The target is a glycosyl transferase family 1 domain-containing protein from Lactococcus, and the sequence shown may be only one domain of it. Enzymes of this kind transfer sugars from activated donors onto acceptor molecules. The binder is a 69-residue minibinder made of three helices. All structures and outcomes here are computed: they describe predicted changes in binding, and nobody has measured them.

Target sequence: MKKITFAVGDLRMGGSMRVQSVIANNLNRKKFDITFFSMRKVESYFHVEPEIIFAKNAMTHSQFRSILIKTGIQKYILRQSVDMTVIPNPSMIKDLVDYVKENNIETVVLVEQWAVVAQELKEQLPDVKLISWLHFNVTMYKTFLYGKSYSRLVNSYKYSDLICVLTEEDRLTLNGMGLEKVRVMHNPLTIESHTEKANLKSNKISFVGRIDYHTKGLDYLLDIAEELDDNWSIQVAGKGLFFEEKRFAYEIKKRKLNKKIQWHGAKSGNDLKKHFQDSSIFISTSRFEGFPLVFAEAMSFGLPVIAMKNSGSAEVLNKGEYGVLVKQGDVAEFVVKLKQFQNSPDLKTKYGKLSKERSDMFSVEKIISIWEEILQ

Starting design: EIDAYELFEYMFDSFKEMLDERLEENEDGEFDPEELDEVLDEFTDKFDEYLDENEIDGEDEFMEFFIGF

Here is the predicted structure of the unmutated complex.
């Protein structure tokens, strides 16, 4: 069996941690001996089958919280360029190196922030395969997640034997930096295999996402809602920070959209499945998406998708092959496309089938097959 | 118990209060980068202690603002 370790920050609740857990749980345990190595001694939110090894110098709750306090002040009050994630320190690097040597680990998957220290790891572990697994697009790294450590991250890429990115756009960007060993690794569907279907005769439009006014383009969503016929409604599933929600609620009331926008708070599990089943069209007005898992989830119910174009929506919809991409910010065109679908059972059926076909390409089985090829 | 916005706003108001007090003591009305780092580190330690003394975890609330995409 090949000995593989996933180096992570922790396995708390989060979209990327959910993906990491699903991948590790589904790898063939007869071929791969899988462990997690965690910077923080924090209880895993998700069920994980592999053993979780904690760094000997794992960060205490107080140490981590102090970093969050300091970082928040630096970013939002002092307006400094700071790293929004915790980079492994020399003690953490040593702990991982010692673990890898003591346990004869053959491959280390450097999840997210661990990629920053690939040089230090390669120098001490020259015979160990290093795979960097990046969960955000290049724009997010440069513009948000990394400040002073961004150049260190970029320099680290050449010390990984393979770099997994979420999108073709990111692969081409890294190729332009002279990096050849880059692979697109899509997120798997994390929803259980099912045969449930959307109701394509419904006059309900699905919108699912965090209530983040700018990022999710709620201004665009409100403009679209103003153009809806009275017998249609947008069903919004999501929560956000108090002031984002207050702003969204205020705009719905101010524009008198209470009948056209039905906002339900966050939905998960069976409630989310019922939300998709009751809808006929899925829409997204987001300015930014990394790899929007919720698109693939909606598509697995056969929901046709209409989305503002961004790197994530273009990746999931394969540049418009499996759904409608509207030029970012072009609300007038979005409304035109939406009305075409509202008035055409044939378009909804055609794109519903394309959605289901595309979602099957993100099945756990297909994504795991790619991982097993890489880890072999 | 305490929502993320309330905690975040309290932290920022508390830091601004300390910063204003230190600026009055400094007579120059500003800090060089090293002095600002010292004030920031002092605040961080005191606020972390405040959270412990009041049995406030705070971690999930701060994470929503900073790293939780």
């Amino acid at each position: 069996m090949k000995k593989i370790t996933f180096a992570v920050g922790d396995l708390r609740m989060g979209g990327s941690m959910r993906v990491q857990s699903v991948i590790a749980n589904n790898l063939n345990r007869k071929k791969f001996d899988i462990t997690f190595f965690s910077m923080r001694k924090v209880e895993s939110y998700f069920h994980v089958e592999p053993e979780i090894i904690f760094a000997k110098n794992a960060m205490t709750h107080s140490q981590f919280r102090s970093i969050l306090i300091k970082t928040g002040i630096q970013k939002y009050i002092l307006r400094q360029s700071v790293d929004m994630t915790v980079i492994p320190n020399p003690s953490m690097i040593k702990d991982l190196v010692d673990y890898v040597k003591e346990n004869n680990i053959e491959t280390v998957v450097l999840v997210e922030q661990w990629a920053v220290v690939a040089q230090e790891l390669k120098e001490q572990l020259p015979d160990v395969k290093l795979i960097s697994w990046l969960h955000f697009n290049v724009t997010m790294y440069k513009t948000f997640l990394y400040g002073k450590s961004y150049s260190r991250l970029v320099n680290s890429y050449k010390y990984s034997d393979l770099i997994c990115v979420l999108t073709e756009e990111d692969r081409l960007t890294l190729n332009g930096m002279g990096l050849e060993k880059v692979r697109v690794m899509h997120n798997p569907l994390t929803i259980e295999s099912h045969t449930e279907k959307a109701n394509l005769k419904s006059n309900k439009i699905s919108f699912v996402g965090r209530i983040d006014y700018h990022t999710k383009g709620l201004d665009y969503l409100l403009d679209i809602a103003e153009e809806l016929d009275d017998n249609w409604s947008i069903q919004v599933a999501g929560k956000g920070l108090f002031f984002e929600e207050k702003r969204f609620a205020y705009e719905i009331k101010k524009r008198k959209l209470n009948k056209k926008i039905q906002w339900h708070g966050a939905k998960s599990g069976n409630d989310l499945k019922k939300h998709f089943q009751d809808s006929s069209i899925f829409i997204s007005t987001s300015r930014f998406e990394g790899f929007p898992l919720v698109f693939a989830e909606a598509m697995s119910f056969g929901l046709p998708v209409i989305a503002m174009k961004n790197s994530g929506s273009a990746e999931v919809l394969n540049k418009g092959e499996y759904g409608v991409l509207v030029k970012q910010g072009d609300v007038a065109e979005f409304v035109v496309k939406l009305k075409q679908f509202q008035n055409s059972p044939d378009l909804k059926t055609k794109y519903g089938k394309l959605s289901k076909e595309r979602s099957d390409m993100f099945s756990v089985e297909k994504i795991i097959s790619i991982w097993e090829e890489i880890l072999q | 118990e305490i929502d993320a916005y309330e905690l975040f706003e309290y932290m920022f108001d508390s830091f601004k209060e300390m910063l204003d007090e230190r600026l009055e003591e400094n007579e120059d009305g500003e800090f060089d980068p090293e002095e600002l780092d010292e004030v920031l580190d002092e605040f961080t330690d005191k606020f972390d202690e405040y959270l412990d003394e009041n049995e406030i975890d705070g971690e999930d609330e701060f994470m929503e603002f900073f790293i939780g995409f």

What does the site offer? Its center is a helical stretch of the target from His61 to Leu78. Greasy side chains such as Phe64, Leu68, Ile69, Ile73 and Ile77 line it, with Arg65 and Lys70 adding positive charge. Around it lie loops carrying Arg12, Arg40, Lys239 and Leu241, and nearby sit Phe242 and Phe243. Keep that mix of grease and charge in mind for each mutant.

What happens when two of the binder's phenylalanines change together, F47W in helix 2 and F69V in the tail? Phe47 rests against the target's Ile69; Phe69 reaches Phe136, Met140 and Phe144.

Prediction: the mutant comes out far behind, and the starting design remains the working design. The model settles on no reliable placement, so there are no new contacts to read. Perhaps the larger Trp47 fits poorly, but the pair hides which substitution matters.

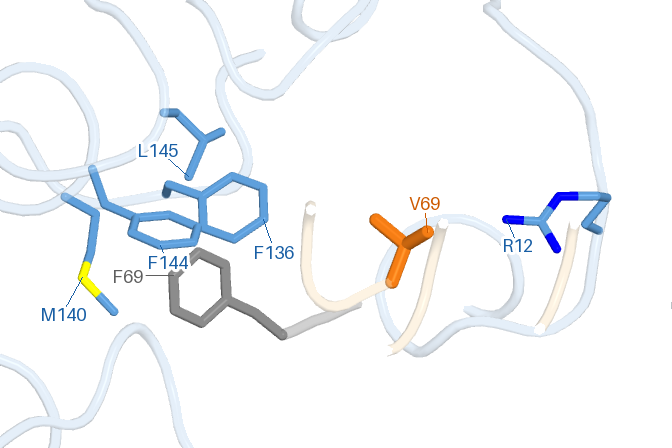
The F69V substitution laid onto the earlier pose, near target residues Arg12, Phe136, Met140, Phe144 and Leu145, with the old side chain gray, the new one orange and the target blue. Dashes in these pictures mark polar contacts in a single prediction; the discussion ignores those that don't recur across predictions.

Now take Y5F, early in helix 1, with I67Q, near the tail. Tyr5 lies against the target's Phe243, and the binder's Ile67 only grazes Met84. Does either substitution matter?

Prediction: computed binding stays about level, so the working design is unchanged. Phe5 touches Phe242 and Phe243, Gln67 skims Arg210, and the binder's Phe65 picks up Tyr76. Tyr5 makes no hydrogen bond to the target, which may be why losing its hydroxyl costs little.

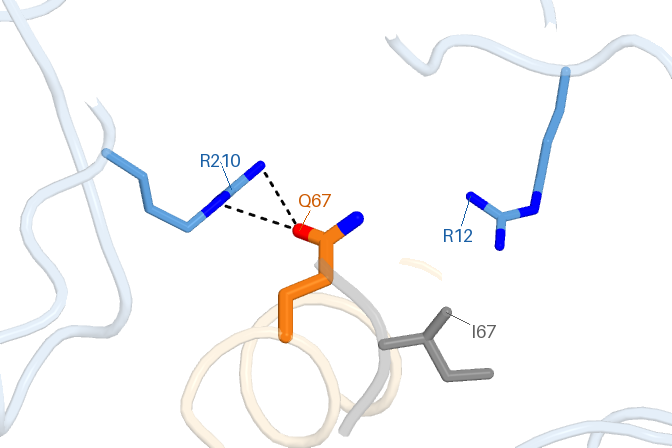
The I67Q substitution near target residues Arg12 and Arg210, with the old binder laid onto the new pose.

Can the interface take more bulk? A4L enlarges a helix 1 residue that just brushes Leu241, while L51F enlarges one in helix 2 that sits on Arg65.

Prediction: the mutant is much less likely to bind, by the model, and is not kept. Again no trustworthy pose emerges. The added size may be hard to accommodate, though at which position is unclear.

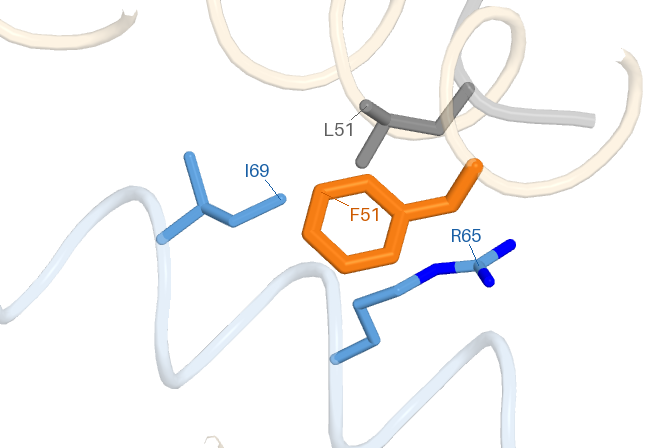
The L51F substitution beside target residues Arg65 and Ile69.

What if bulk moves the other way at one site, with L40F in helix 2 and F62L in helix 3? Leu40 contacts Lys70, Ile73 and Gln74; Phe62 covers Arg65, Leu68 and Ile69.

Prediction: it underperforms badly in silico, and the working design stands. The placement is unreliable here too. Changing size at two well-packed positions plausibly upsets the fit, but the two effects cannot be separated.

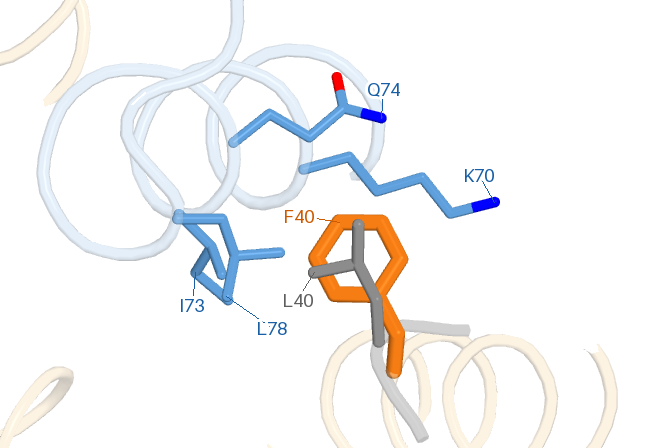
The L40F substitution near target residues Lys70, Ile73, Gln74 and Leu78.

Would different aromatic substitutions do better, L51W in helix 2 and F65Y in helix 3? Leu51 still sits on Arg65. Phe65 lies against Leu241, and its backbone hydrogen-bonds to Tyr76.

Prediction: computed binding goes down sharply, and nothing is carried forward. With no dependable pose, the contacts explain nothing directly. Trp51 is far larger than leucine, which may be part of the trouble.

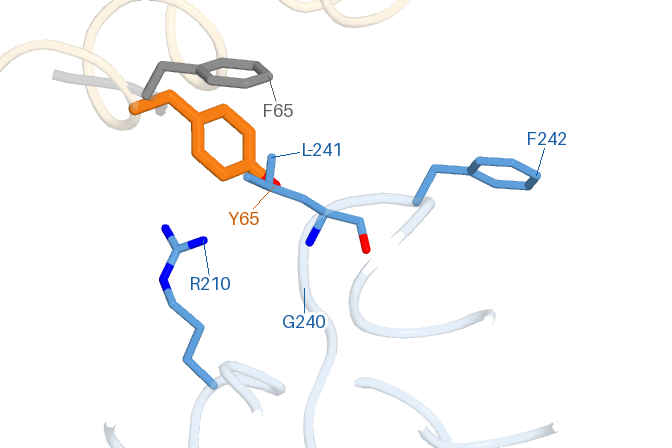
The F65Y substitution laid onto the earlier pose, near target residues Arg210, Gly240, Leu241 and Phe242.

Consider T44V in helix 2 and M63K in helix 3. Thr44 touches Ser66 and Ile69; Met63 touches Phe64 and Leu68. Is a lysine wise when the target's Arg40 is close by?

Prediction: the mutant comes out ahead, and both substitutions enter the working design. Val44 keeps its neighbors and adds Lys70. Lys63 holds Leu68 but does lie near the like charge of Arg40. Valine's greasier surface may suit Ile69; the contacts do not show what the lysine contributes.

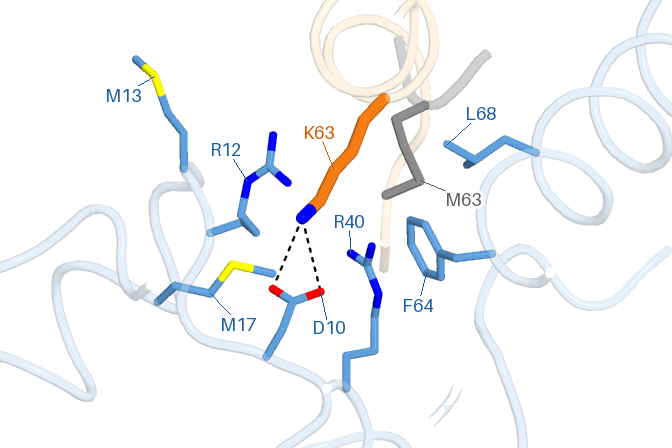
The M63K substitution among target residues Asp10, Arg12, Met13, Met17, Arg40, Phe64 and Leu68.

Next come three substitutions in helix 1: Y5N, E9K and E24A. Tyr5 now leans on Phe242, while Glu9 and Glu24 have no lasting contact with the target. Is it sensible to give up a tyrosine?

Prediction: the mutant outperforms the working design in silico, and all three are kept. The Asn5 side chain hydrogen-bonds to the backbone of Gly240 and Phe242 and touches Leu241 and Phe242. Lys9 lies along Phe242; Ala24 stays clear of the target. Elsewhere, the binder's Glu64 pairs with Lys239, which Phe65 also touches. A polar amide plausibly suits exposed backbone, though the gain belongs to the group.

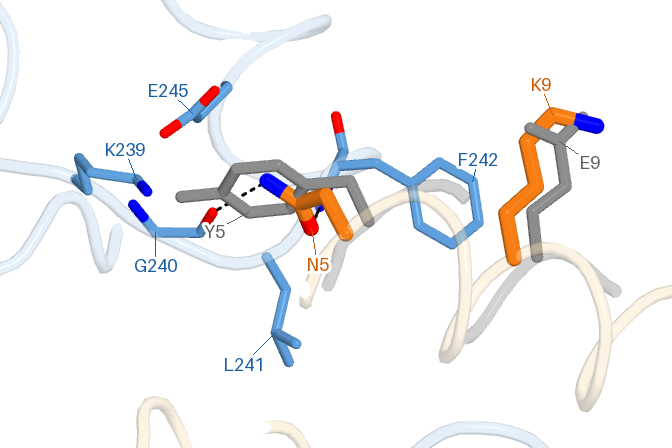
The Y5N and E9K substitutions near target residues Lys239, Gly240, Leu241, Phe242 and Glu245.

Suppose position 9 goes back, K9E, and position 51 takes another ring, L51Y. Lys9 touches Phe242 and Leu51 touches Arg65. Which way does it go?

Prediction: computed binding falls by a wide margin, so both are dropped. Yet Glu9 keeps Phe242 and gains a salt bridge to Lys246, while Tyr51 reaches Arg65 and Ile69, and Asp60 meets Met13. The losses are in the following loop: backbone hydrogen bonds from Ile56 and Asp57 to Arg65, and Asp57's bond to His61. The bulkier ring may disturb that loop.

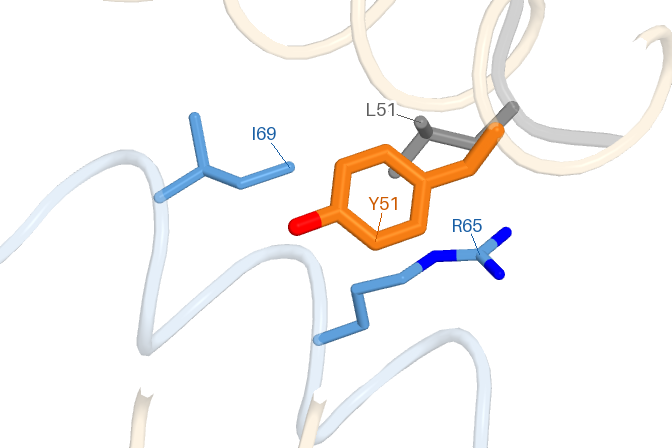
The L51Y substitution beside target residues Arg65 and Ile69.

How much can change at once? This mutant carries K9L, L36M, D41Y and F43E, the last three in helix 2. Lys9 touches Phe242, Leu36 touches Leu78, Asp41 forms a salt bridge with Lys70, and Phe43 rests on Ile73.

Prediction: it is far less likely to bind, by the model, and the working design holds. No pose is reliable. Glu43 would set a charge against greasy Ile73, a plausible fault, but any of the four could share the blame.

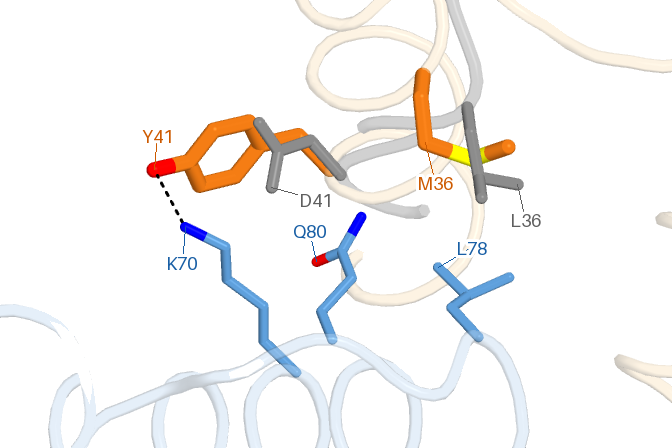
The L36M and D41Y substitutions near target residues Lys70, Leu78 and Gln80.

Another foursome: D41N, D57H, F62M and F69P. Asp41 pairs with Lys70; Asp57 hydrogen-bonds to His61 and, through its backbone, to Arg65; Phe62 covers Leu68 and Ile69; Phe69 now nestles among Phe64, Ile67, Leu68, Thr71, Met84 and Thr85 of the target. Can so much be given up?

Prediction: the mutant comes out ahead, and all four join the working design. Asn41 keeps a hydrogen bond to Lys70, Met62 keeps both greasy neighbors, His57 loses lasting contact, and Pro69 touches Phe136. Glu59 trades salt bridges with Arg12 and Arg40 for contact with Arg65, and leaves the like charge of Asp10. Lys63 gains Met17, and Phe65's backbone bonds to Tyr76. Met62 is still nonpolar, which may explain why it is tolerated; the overall gain is not clear from the contacts.

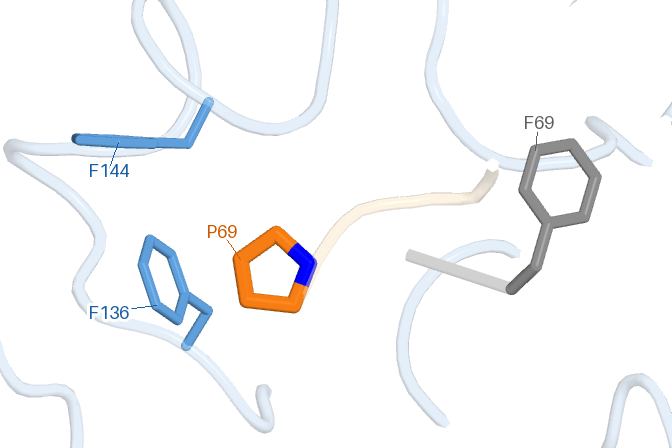
The F69P substitution near target residues Phe136 and Phe144, with the old binder laid onto the new pose.

What of K9I, F65Y, F66L and I67M? Lys9 touches Phe242. Phe65 contacts Arg210, Gly240 and Leu241, with its backbone bonded to Tyr76. Phe66 covers Gly72 and Tyr76, and Ile67 now meets Leu68, Thr71, Met84 and Thr85.

Prediction: it falls far behind in silico, and none is kept. Ile9 holds Phe242; Tyr65 hydrogen-bonds to Lys239, touches it along with Gly240 and Leu241, and shifts its backbone bond to Arg210. Leu66 adds Leu68, Met67 loses Thr71, Phe43 gains Ile69 and Phe12 loses Gly72. Leu66 lacks the aromatic ring that faced Tyr76, one possible cause among several.

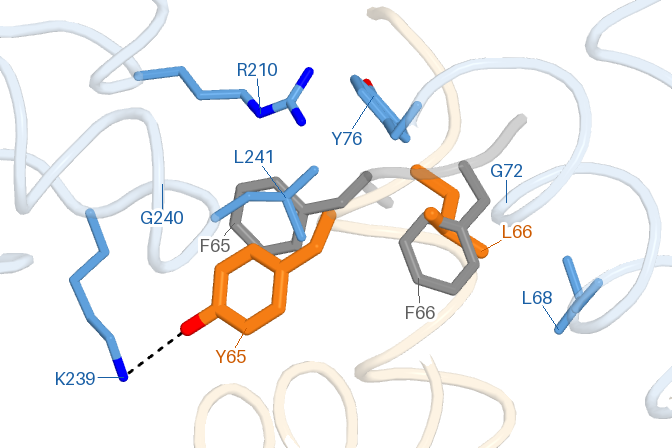
The F65Y and F66L substitutions near target residues Leu68, Gly72, Tyr76, Arg210, Lys239, Gly240 and Leu241.

Try E21Q, K63A, F65M and I67M. Glu21 has no lasting contact. Lys63 pairs with Asp10 and touches Met17, Phe64 and Leu68, though Arg40 is near. Phe65 and Ile67 sit as before. What is the cost?

Prediction: computed binding goes down, plainly but less drastically, and the working design stays. Gln21 remains free of the target. Ala63 touches Arg12, Phe64 and Leu68; Met65 keeps Gly240 and Leu241, its backbone now bonded to Arg210; Met67 keeps every neighbor. Phe43 gains Ile69, while Asp60 loses its salt bridge to Arg12. Ala63 cannot pair with Asp10, a likely but unproven part of the loss.

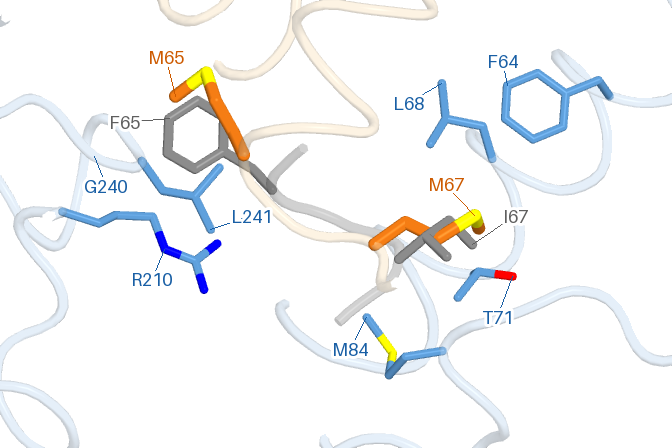
The I67M and F65M substitutions near target residues Phe64, Leu68, Thr71, Met84, Arg210, Gly240 and Leu241.

Does I67M behave differently beside L19R in helix 1? Leu19 has no lasting contact, and Ile67 touches Leu68, Thr71, Met84 and Thr85.

Prediction: the mutant is more likely to bind, by the model, and both substitutions are carried forward. Met67 keeps the same neighbors, and Arg19 merely skims Ile77 and Leu78. Methionine is also greasy, which fits its acceptance, but the contacts do not account for the improvement.

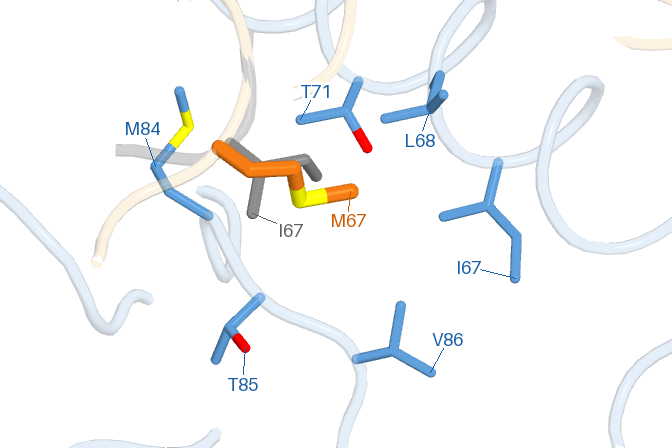
The I67M substitution near target residues Ile67, Leu68, Thr71, Met84, Thr85 and Val86.

Is histidine a fair stand-in for phenylalanine? F66H comes with D37E in helix 2. Phe66 covers Gly72 and Tyr76; Asp37 forms a salt bridge with Lys70.

Prediction: the mutant underperforms by a large margin, and the working design is unchanged. Glu37 keeps its salt bridge. His66 hydrogen-bonds to Thr71 and touches Leu68, Thr71 and Met84, but leaves Gly72 and Tyr76. Met11 gains Ile73, Phe12 gains Phe243 and Phe43 gains Ile69; Glu59 loses its salt bridge to Arg65, Phe65 loses Arg210 and Met67 loses Leu68. The more polar ring may suit this greasy pocket poorly.

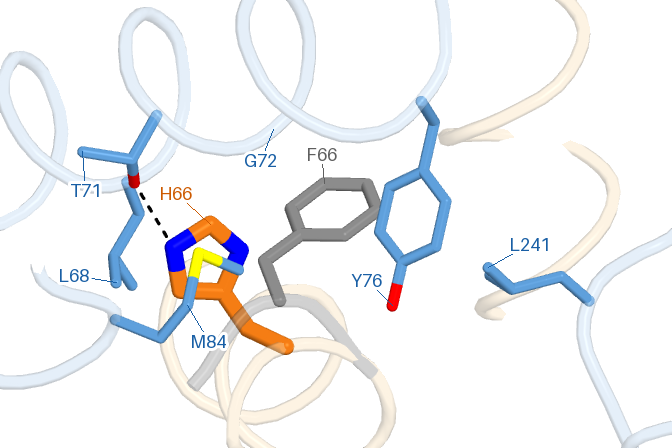
The F66H substitution near target residues Leu68, Thr71, Gly72, Tyr76, Met84 and Leu241.

Finally for this stretch of helices, what do F47M, H57Y and M62N do together? Phe47 rests on Ile69, His57 has no lasting contact, and Met62 covers Leu68 and Ile69.

Prediction: the mutant comes out far behind, and its substitutions are discarded. Met47 keeps Ile69 and Tyr57 finds His61, but Asn62 loses lasting contact. Phe12 gains Phe243, Val44 drops Ile69, and Glu59 lets go of His61. Polar Asn62 probably suits the greasy Leu68 and Ile69 badly, though it does not act alone.

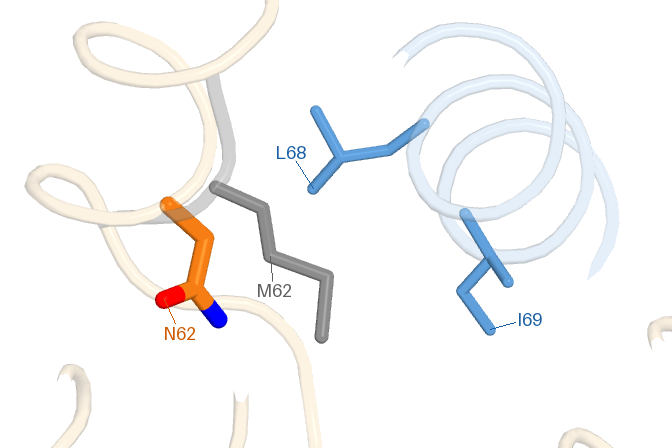
The M62N substitution beside target residues Leu68 and Ile69.

The best design overall is therefore the one that gained L19R and I67M, and it is predicted to be far better than the start.

Final design: EIDANELFKYMFDSFKEMRDERLAENEDGEFDPEELDEVLNEFVDKFDEYLDENEIHGEDEMKEFFMGP

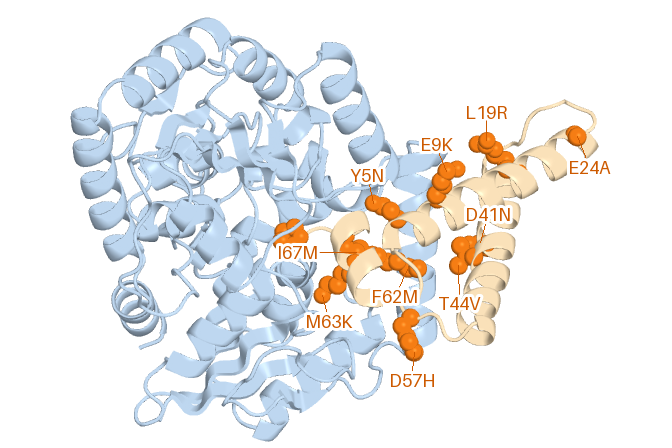
The whole final complex, with the target pale blue, the binder pale orange and the side chains that differ from the start shown as orange spheres.

So what does this target want from a binder? Every mutant combines substitutions, so these lessons are only what the predictions favor. Along the target's central helix they favor greasy side chains: Leu40, Val44, Phe47 and Leu51 in helix 2, and Met62 and Phe66 in helix 3. Position 62 seems to accept methionine but not asparagine, and every aromatic tried at 51 sits in a losing mutant, as do both replacements at 47, at 65 and at 66. Near Lys70, Asp37 and Asn41 supply polar partners; near Arg65, Asp48 and Asp52 supply charge, though neither was varied. At the edges, Asn5 suits the exposed backbone of Gly240 and Phe242, and Lys63 suits Asp10. Lysine at 9 appears only in favored company, while its replacements all fall in losing groups. Best avoided are extra bulk at 51, polar groups at 62 or 66, and a charge at 43, with the last resting on a single crowded mutant.